Changes to a minibinder against NAD(P)H-quinone oxidoreductase subunit N

The target was NAD(P)H-quinone oxidoreductase subunit N from the chromatophore of Paulinella chromatophora.

Target sequence: MPLLLTGQEFRRDLERDGALALFVPLEGGAETRLMRRLRAVGYKAYLTSAKGLGDPEAYLLKLHEQHVPHLGRRMSTEGKPEGKSVGHVPKVMPMLGPLLEGKSPILLWLLEGQVLSSSELSAISNLPKREPRLKIVVEMGGARALRWESLGKLVESR

Starting minibinder sequence: SMSPEERRYVEEARRQLGGLTPDQLELARRSFAWAKKQGYPLEAVLPEAVAFARENGELQERADRQ

Co-folded model of the target and the binder:
């Protein structure tokens, strides 16, 4: 069955590589079926736009820390909580820490990944290596047919 | 079961979002647990969790219509 094999291949590749670049035809729809199949096997899927991340490395990797680095020292002046107090949570989340509080496998699905630099894509491609429950799909610019490849390999070839 | 503090947090998220889908409820609960574990003030975390939940819900609705 072509559609069943496609979903099995997608899941296999996602679980092997941790992070995939996905190229979606302009007509859309096929990517939604891929996501639904992952949900059916237990993934908790969260979508957000890459445009809303600001600094993706800081946003995704450093939200577990107890204070915003650039505000931490200034936030420790009079009127701030002392010690390990929190300055603020970033404006737009996926907050990786909150997503990882459960036990379910997490699927982070990033739209508009074409706005991300090679450095940012490289950082994203490494997150699943640290957090095995986390899998990431980054939608890149369009293609004639649905296709995907390892995000890490894509970044290395550029 | 939810503690009274978690219940108030979740109900405020529900009020701000006009209801909670199952995914939004799960996210709200995860953000509460994370904030408590890390020591973040709930009043700082809730607005960010709500903003993420709102965007995620809107993107999911668009995807489901395709």
């Amino acid at each position: 069955m072509p559609l069943l094999l496609t979903g099995q291949e997608f899941r296999r590749d996602l679980e092997r590589d941790g992070a995939l670049a996905l190229f979606v035809p302009l007509e859309g729809g096929a990517e939604t079926r891929l996501m639904r199949r992952l949900r059916a096997v237990g993934y908790k899927a969260y979508l957000t736009s890459a445009k809303g991340l600001g600094d993706p490395e800081a946003y995704l990797l450093k939200l577990h820390e107890q204070h915003v680095p650039h505000l931490g020292r200034r936030m420790s002046t009079e009127g701030k909580p002392e010690g390990k107090s929190v300055g603020h949570v970033p404006k737009v989340m996926p907050m990786l820490g909150p997503l990882l509080e459960g036990k379910s496998p997490i699927l982070l699905w990033l739209l508009e990944g074409q706005v991300l630099s090679s450095s940012e894509l490289s950082a994203i491609s490494n997150l699943p290596k640290r957090e095995p429950r986390l899998k990431i799909v980054v939608e890149m610019g369009g293609a004639r047919a649905l296709r995907w490849e390892s995000l890490g390999k894509l970044v290395e070839s550029r | 079961s939810m503690s009274p503090e978690e219940r108030r947090y979740v109900e405020e998220a529900r009020r701000q979002l006009g209801g909670l889908t199952p995914d939004q409820l799960e996210l709200a609960r995860r953000s509460f647990a994370w904030a408590k574990k890390q020591g973040y003030p709930l009043e700082a975390v809730l607005p960010e969790a709500v903003a993420f939940a709102r965007e995620n819900g809107e993107l999911q609705e668009r995807a489901d219509r395709q």

All structures and binding outcomes here were computed predictions, and none came from measurement.

1. Relative to the starting sequence, the first reference, p.Lys37Arg + p.Gly39Tyr + p.Tyr40Lys + p.Glu55Asp was predicted to leave complex formation about the same. In the binder's second helix, Arg37 kept lysine's salt bridge to target Glu101. In the following loop, Tyr39 found no steady partner and Lys40 sat near the like charge of target Arg73. In the third helix, the shorter Asp55 lost the hydrogen bond to target Thr48. The binder shifted, and new contacts, including a salt bridge from Asp23 to target Arg39, may have compensated. The changes were not kept.

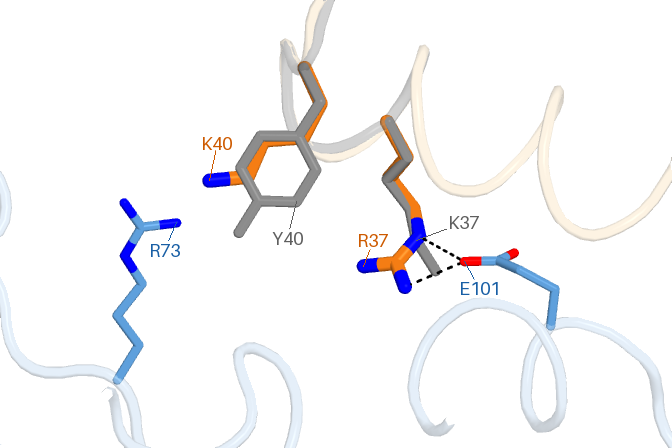
Changes p.Tyr40Lys + p.Lys37Arg near target Arg73 and Glu101, with the old binder laid onto the new pose, old side chains gray, new ones orange and target residues blue. Throughout, dashed lines are the polar contacts of just the one model drawn; a bond that most other predictions lack is treated as absent in the text.

2. The change p.Val45Phe made predicted binding no different. Valine, in the third helix, had only grazed target Met95, whereas phenylalanine lay against target Pro94 and Pro98 in a shifted pose. Aromatic rings generally pair well with proline, but the extra contact brought no evident benefit, and the reference stood.

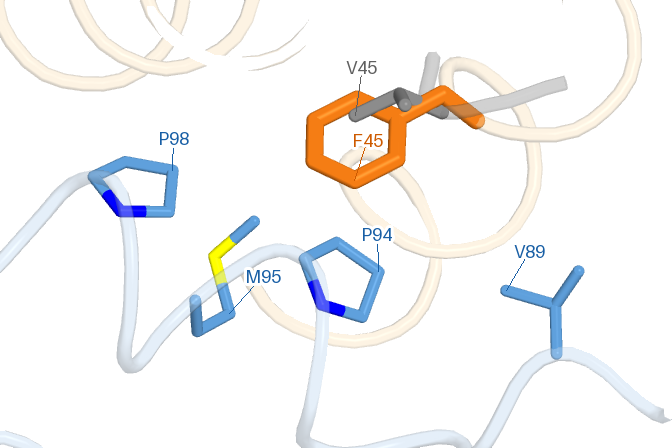
The change p.Val45Phe beside target Val89, Pro94, Met95 and Pro98.

3. Here p.Arg30Leu raised predicted binding. Arginine, in the second helix, had rested against target Pro98 and Glu101 and hydrogen-bonded to the backbone of target Leu99. Leucine gave up that bond but kept the packing as the binder shifted. A compact side chain may have suited this spot better than a long, charged one that is costly to immobilize and strip of water. This design became the reference.

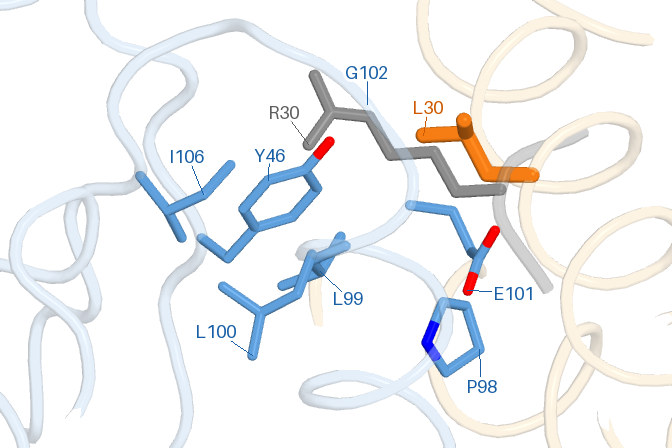
The change p.Arg30Leu among target Tyr46, Pro98, Leu99 and Glu101.

4. Compared with the reference, p.Trp34Arg + p.Ala44Gln + p.Phe52Glu + p.Glu55Gln was predicted to strongly disfavor complex formation. Binder Trp34 had covered target Pro94, Gly97, Pro98 and Glu101, and Phe52 had lain against target Tyr46 and Met95. Binder Ala44 had touched target Val89, and Glu55 had hydrogen-bonded to target Thr48. The altered binder could not be placed reliably, so its contacts were unknown. Putting charges where aromatic rings had met a largely nonpolar surface was a plausible cause, though no change was isolated. All were discarded.

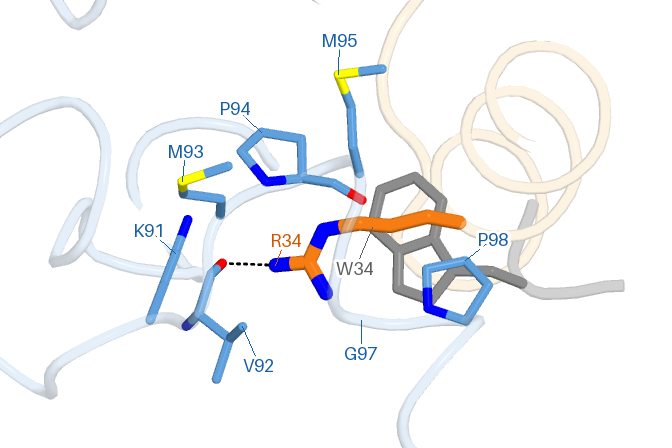
The change p.Trp34Arg with target Met93, Pro94, Gly97 and Pro98.

5. The change p.Ala63Glu made modelled binding neither stronger nor weaker. Near the end of the third helix, alanine had hydrogen-bonded to target Thr32 through its backbone. Glutamate also bonded to that threonine and touched target Leu47, but in the shifted pose it approached target Glu31 and Glu139. Repulsion between the acids may have cancelled any gain. The reference was retained.

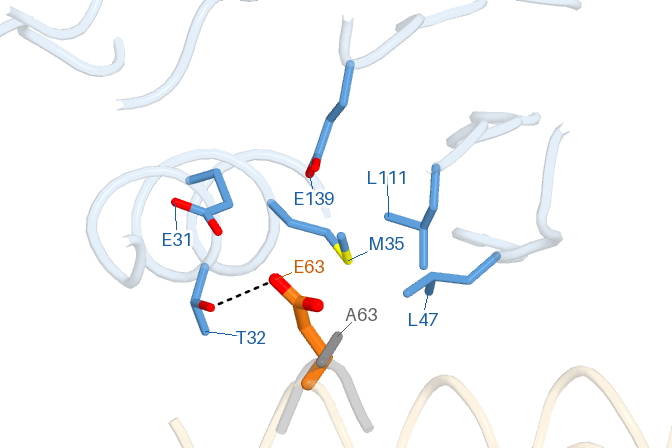
The change p.Ala63Glu near target Glu31, Thr32, Leu47 and Glu139.

6. Here p.Ala33Lys + p.Glu48Ala kept predicted binding steady. In the second helix, Lys33 just brushed target Glu101, where alanine had made no lasting contact. In the third, Glu48 had leaned on target Lys91 and Pro94, while Ala48 met target Val92 and Met93 after the binder moved. This suggested that the glutamate had contributed little that could not be replaced. Neither change was carried forward.

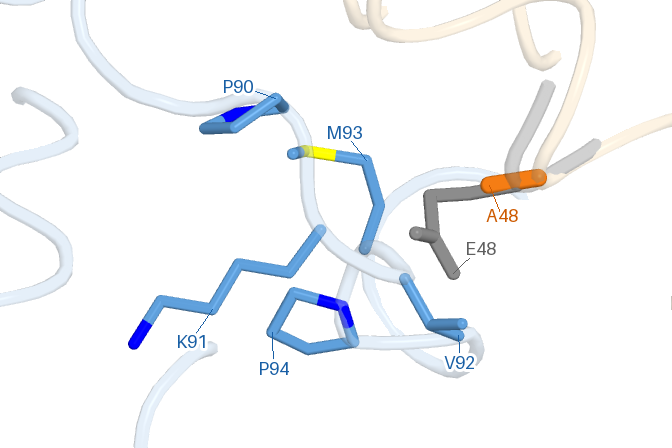
The change p.Glu48Ala beside the target loop from Pro90 to Pro94.

7. Against the reference, which now carried Leu30, p.Val45Phe seemed in the prediction to leave complex formation unaffected. Valine had no steady partner, and phenylalanine reached target Pro94, Met95 and Pro98. However, the pose shifted and binder Trp34 lost target Pro94, so the ring may have traded one contact for another. Valine stayed.

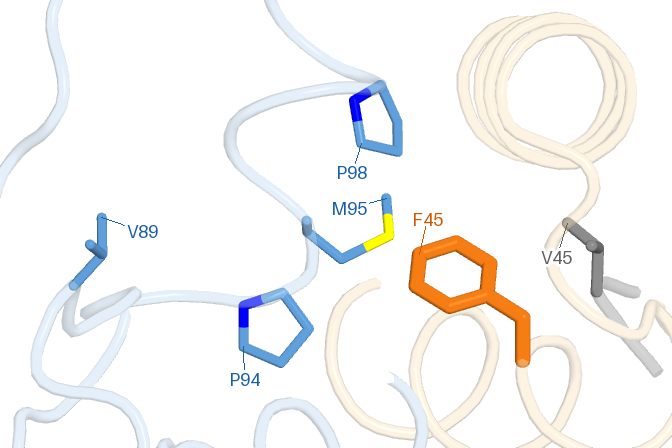
The change p.Val45Phe with target Val89, Pro94, Met95 and Pro98.

8. The combination p.Leu30Asn + p.Tyr40Gln + p.Phe52Tyr + p.Asp64Glu made computed binding no different. Binder Tyr52 kept the ring contacts with target Tyr46 and Met95, reached target Leu99 and hydrogen-bonded to the backbone of target Ala45. Meanwhile, Asn30 held target Glu101 but lost Pro98, Gln40 lost tyrosine's contact with target Val89, and Glu64 remained marginal near target Arg36. Gains and losses apparently balanced in the shifted pose, and the reference was unchanged.

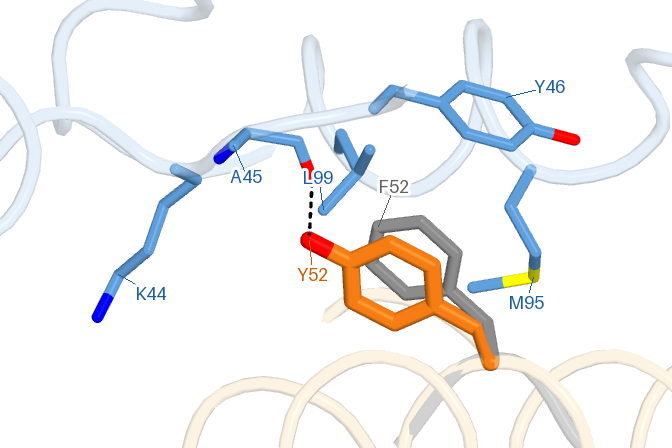
The change p.Phe52Tyr near target Ala45, Tyr46, Met95 and Leu99, with the old binder laid onto the new pose.

9. Here p.Ala33Arg + p.Glu48Tyr raised expected binding. Unlike alanine, Arg33 reached the backbone of target Glu101 and formed a hydrogen bond. Binder Tyr48 settled against target Met93 in place of glutamate's contacts with target Lys91 and Pro94, and binder Val45 also met that methionine. A long hydrogen-bond donor and a ring against a nonpolar side chain were both plausible benefits, but their shares could not be separated. This design became the reference.

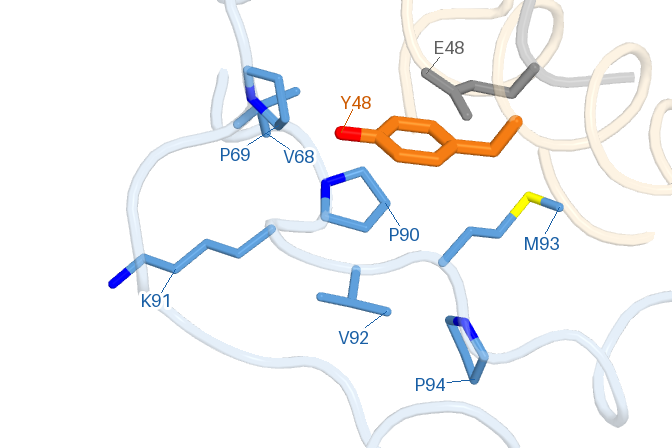
The change p.Glu48Tyr among target Pro90, Lys91, Met93 and Pro94.

10. Relative to this reference, p.Arg14Ala + p.Ala63Glu was predicted to have little effect on complex formation. Position 14, in the binder's first helix, had no steady target contact with either side chain. Binder Ala63 had skimmed target Thr32 and Arg36, whereas Glu63 hydrogen-bonded to the threonine but again lay near the negative charge of target Glu31. The binder moved, and its Trp34, Val45 and Tyr48 left target Met93, possibly offsetting the new bonding. Both changes were dropped.

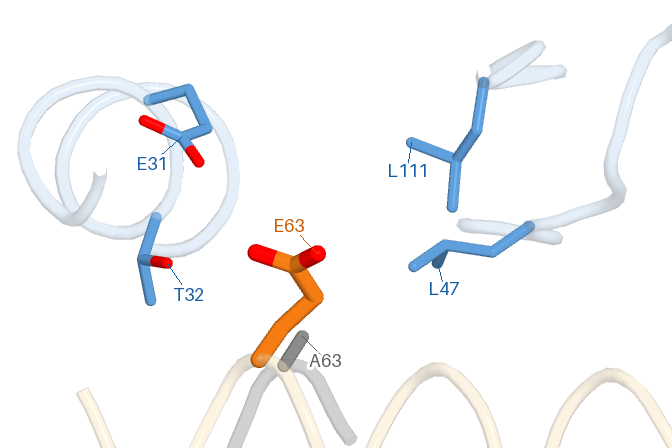
The change p.Ala63Glu beside target Glu31, Thr32, Leu47 and Leu111.

11. The change p.Val45Phe made predicted binding much the same as before. Valine had touched target Met93, and phenylalanine extended this to target Leu63 and Pro98. At the same time, binder Ser31 lost target Pro98 and binder Trp34 lost target Met93. The larger ring seemed to take over surface that its neighbors had already covered, and it was not adopted.

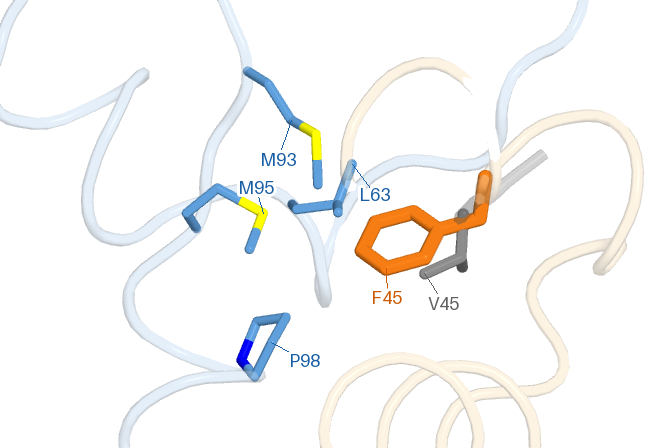
The change p.Val45Phe among target Leu63, Met93, Met95 and Pro98.

12. Here p.Lys37Arg + p.Ala44Asn + p.Val45Phe + p.Asn56Gln lowered predicted binding. Binder Arg37 preserved the salt bridge to target Glu101, and Asn44, like alanine, had no steady partner. In the third helix, Gln56 reproduced asparagine's contact with target Tyr46 and its hydrogen bond to the backbone of target Leu47. Position 45 exchanged target Met93 for Met95 and Pro98, and the shifted pose drew binder Trp34 and Tyr48 off target Met93 too. Similar losses had been tolerated in design 10, so the contacts did not clearly explain the decline. The reference stood.

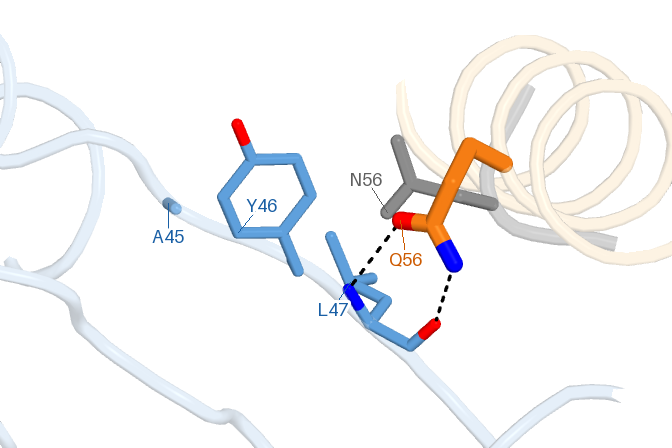
The change p.Asn56Gln beside target Ala45, Tyr46 and Leu47.

13. Relative to the reference, p.Ala44Asn + p.Asn56Gln + p.Leu59Tyr + p.Ala63Glu was predicted to favor complex formation. All lay in the third helix. Binder Asn44 came within grazing distance of the target loop around Gly87, and Gln56 kept asparagine's contacts. Binder Tyr59 laid a broader side chain on target Leu47, Thr48 and Leu111, where leucine had sat. In the shifted pose, Glu63 rested on target Thr32 and formed salt bridges with target Arg36 and Arg39, which alanine could not do. Glutamate alone had been neutral in design 5, so any benefit from it probably depended on the pose and the surrounding changes. The whole set entered the reference.

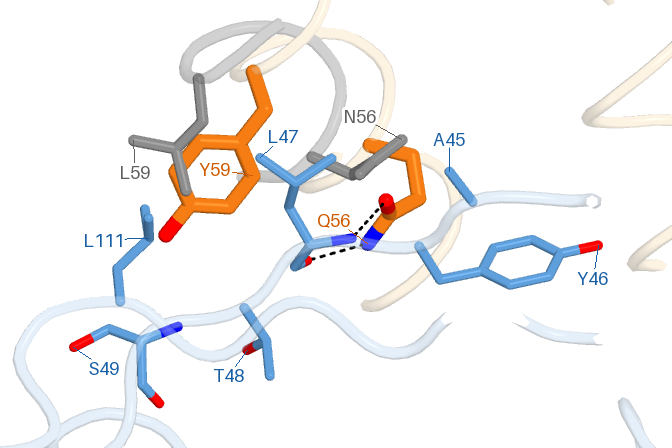
Changes p.Leu59Tyr + p.Asn56Gln along target Tyr46, Leu47, Thr48 and Leu111.

14. The pair p.Tyr48Ala + p.Tyr59Leu made predicted binding far weaker. Binder Tyr48 had nestled against target Val89, Pro90, Lys91 and Pro94, hydrogen-bonding to that loop's backbone, while alanine merely brushed target Met95. Binder Leu59 kept target Leu47 but lost Thr48 and Leu111. The pose also shifted, breaking the salt bridge from Glu63 to target Arg36. One or both tyrosines probably helped seat the third helix, and both were retained.

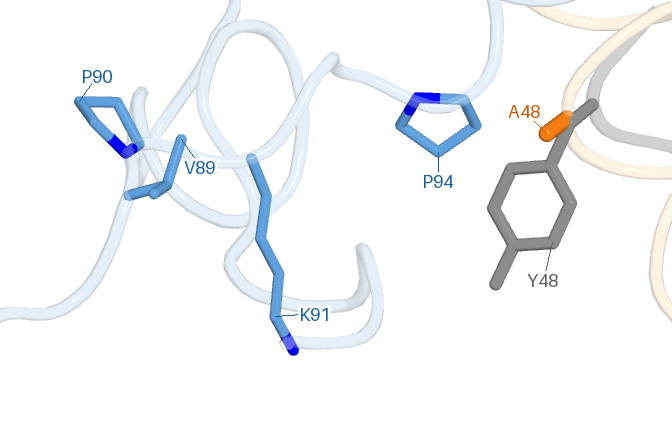
The change p.Tyr48Ala beside target Val89, Pro90, Lys91 and Pro94.

15. Here p.Trp34Tyr + p.Tyr48Glu + p.Phe52His + p.Glu55Arg sharply lowered modelled binding. Binder Tyr34 kept much of tryptophan's footprint but exchanged target Pro94 for Leu63 and Met93. Binder Glu48 lost the backbone hydrogen bonds and touched only target Met93. The more polar His52 held target Tyr46 and Leu99 but released Met93 and Met95, and Arg55 touched target Thr48 without glutamate's hydrogen bond. With losses at several sites and a shifted pose, no single change could be blamed. None was kept.

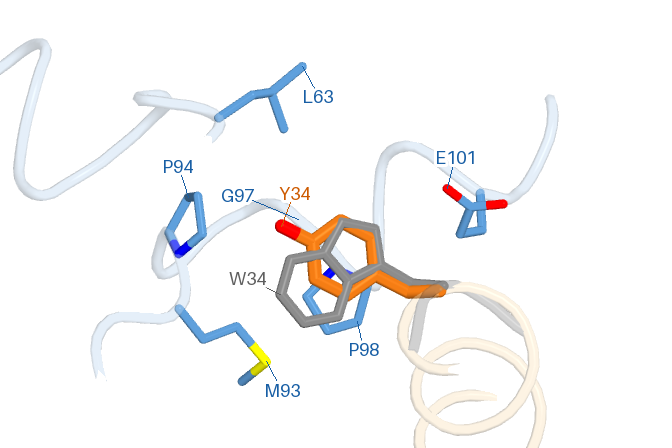
The change p.Trp34Tyr near target Leu63, Met93, Pro94, Pro98 and Glu101, with the old binder laid onto the new pose.

16. Compared with the reference, p.Val45Phe + p.Glu61Arg was predicted to disfavor complex formation. Binder Phe45 reached target Pro94, Met95 and Pro98, where valine had made no steady contact, and position 61 in the third helix engaged the target in neither form. As the binder moved, Arg33 lost its hydrogen bond to target Glu101 and Tyr48 its packing against target Val89. The ring may have displaced useful contacts, but it had been neutral alone on earlier references, and the charge reversal could also have mattered. Both changes were set aside.

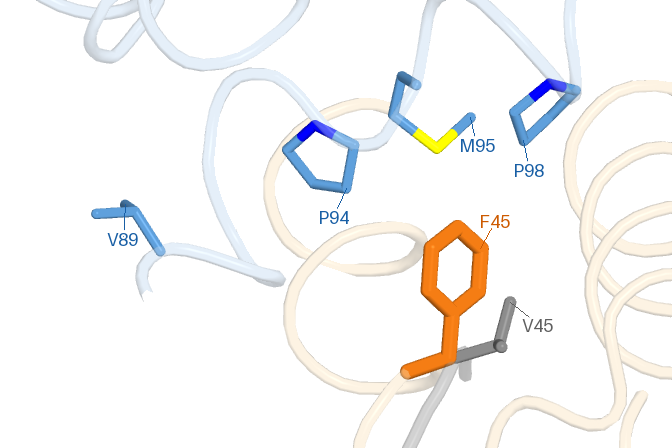
The change p.Val45Phe near target Val89, Pro94, Met95 and Pro98.

17. The pair p.Trp34Tyr + p.Gln38Tyr made expected binding weaker. In the second helix, Tyr34 kept target Gly97, Pro98 and Glu101 but traded Pro94 for His64 and Met93. Unlike glutamine, Tyr38 lay against target His64 and hydrogen-bonded to its backbone. Elsewhere, binder Ser31 lost target Pro98 and Tyr48 its packing against target Val89. The new contacts were perhaps worth less than those surrendered, though neither change was tested alone. The reference remained.

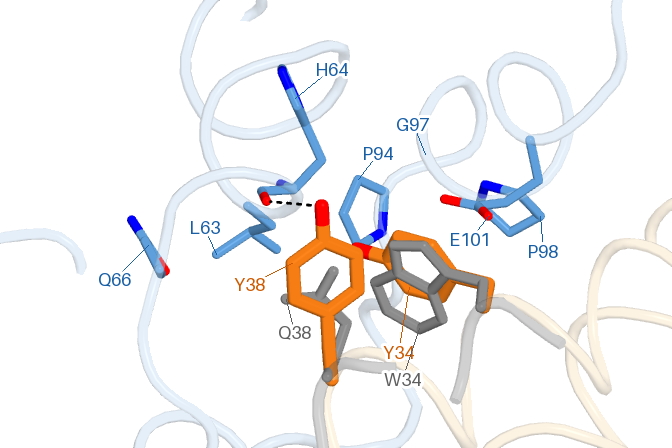
Changes p.Trp34Tyr + p.Gln38Tyr among target His64, Pro94, Gly97, Pro98 and Glu101.

The best overall was design 13, which carried p.Arg30Leu + p.Ala33Arg + p.Ala44Asn + p.Glu48Tyr + p.Asn56Gln + p.Leu59Tyr + p.Ala63Glu. Its predicted binding was far better than that of the starting sequence, and its interface was modelled with moderate confidence.

Final sequence: SMSPEERRYVEEARRQLGGLTPDQLELARLSFRWAKKQGYPLENVLPYAVAFAREQGEYQEREDRQ

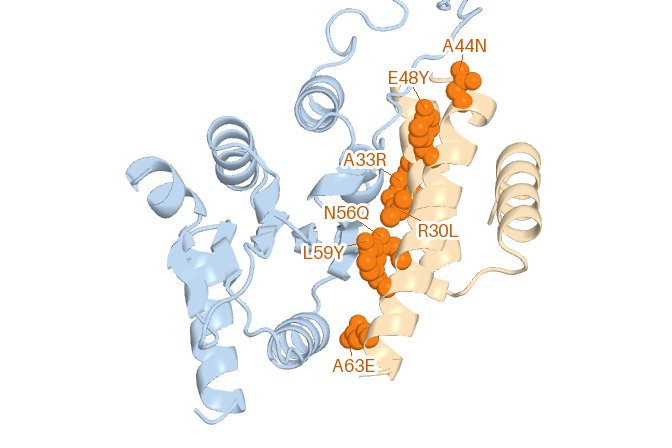
The whole final complex, with the target pale blue, the binder pale orange and side chains that differ from the start as orange spheres.

The predictions favored an interface carried by the binder's second and third helices. On the second, they preferred leucine to arginine at position 30, with the broad ring of Trp34 over target Pro94, Gly97 and Pro98, and the positive Arg33 and Lys37 at target Glu101. On the third, they favored aromatic side chains: Tyr48 on the target loop from Val89 to Pro94, Phe52 on target Tyr46, Met93, Met95 and Leu99, and Tyr59 on target Leu47, Thr48 and Leu111. Polar groups completed this face, with Glu55 at target Thr48, an amide at position 56 bonding to the backbone of target Leu47, and Glu63 where it could reach target Arg36 and Arg39. Apart from Leu30, these preferences were inferred from contacts and grouped changes.

The predictions argued against sets of changes that replaced Trp34, removed the tyrosine at position 48 or put glutamate or histidine at position 52. They also gave no reward for contact alone: phenylalanine at binder position 45 repeatedly touched more of the target without ever improving a design.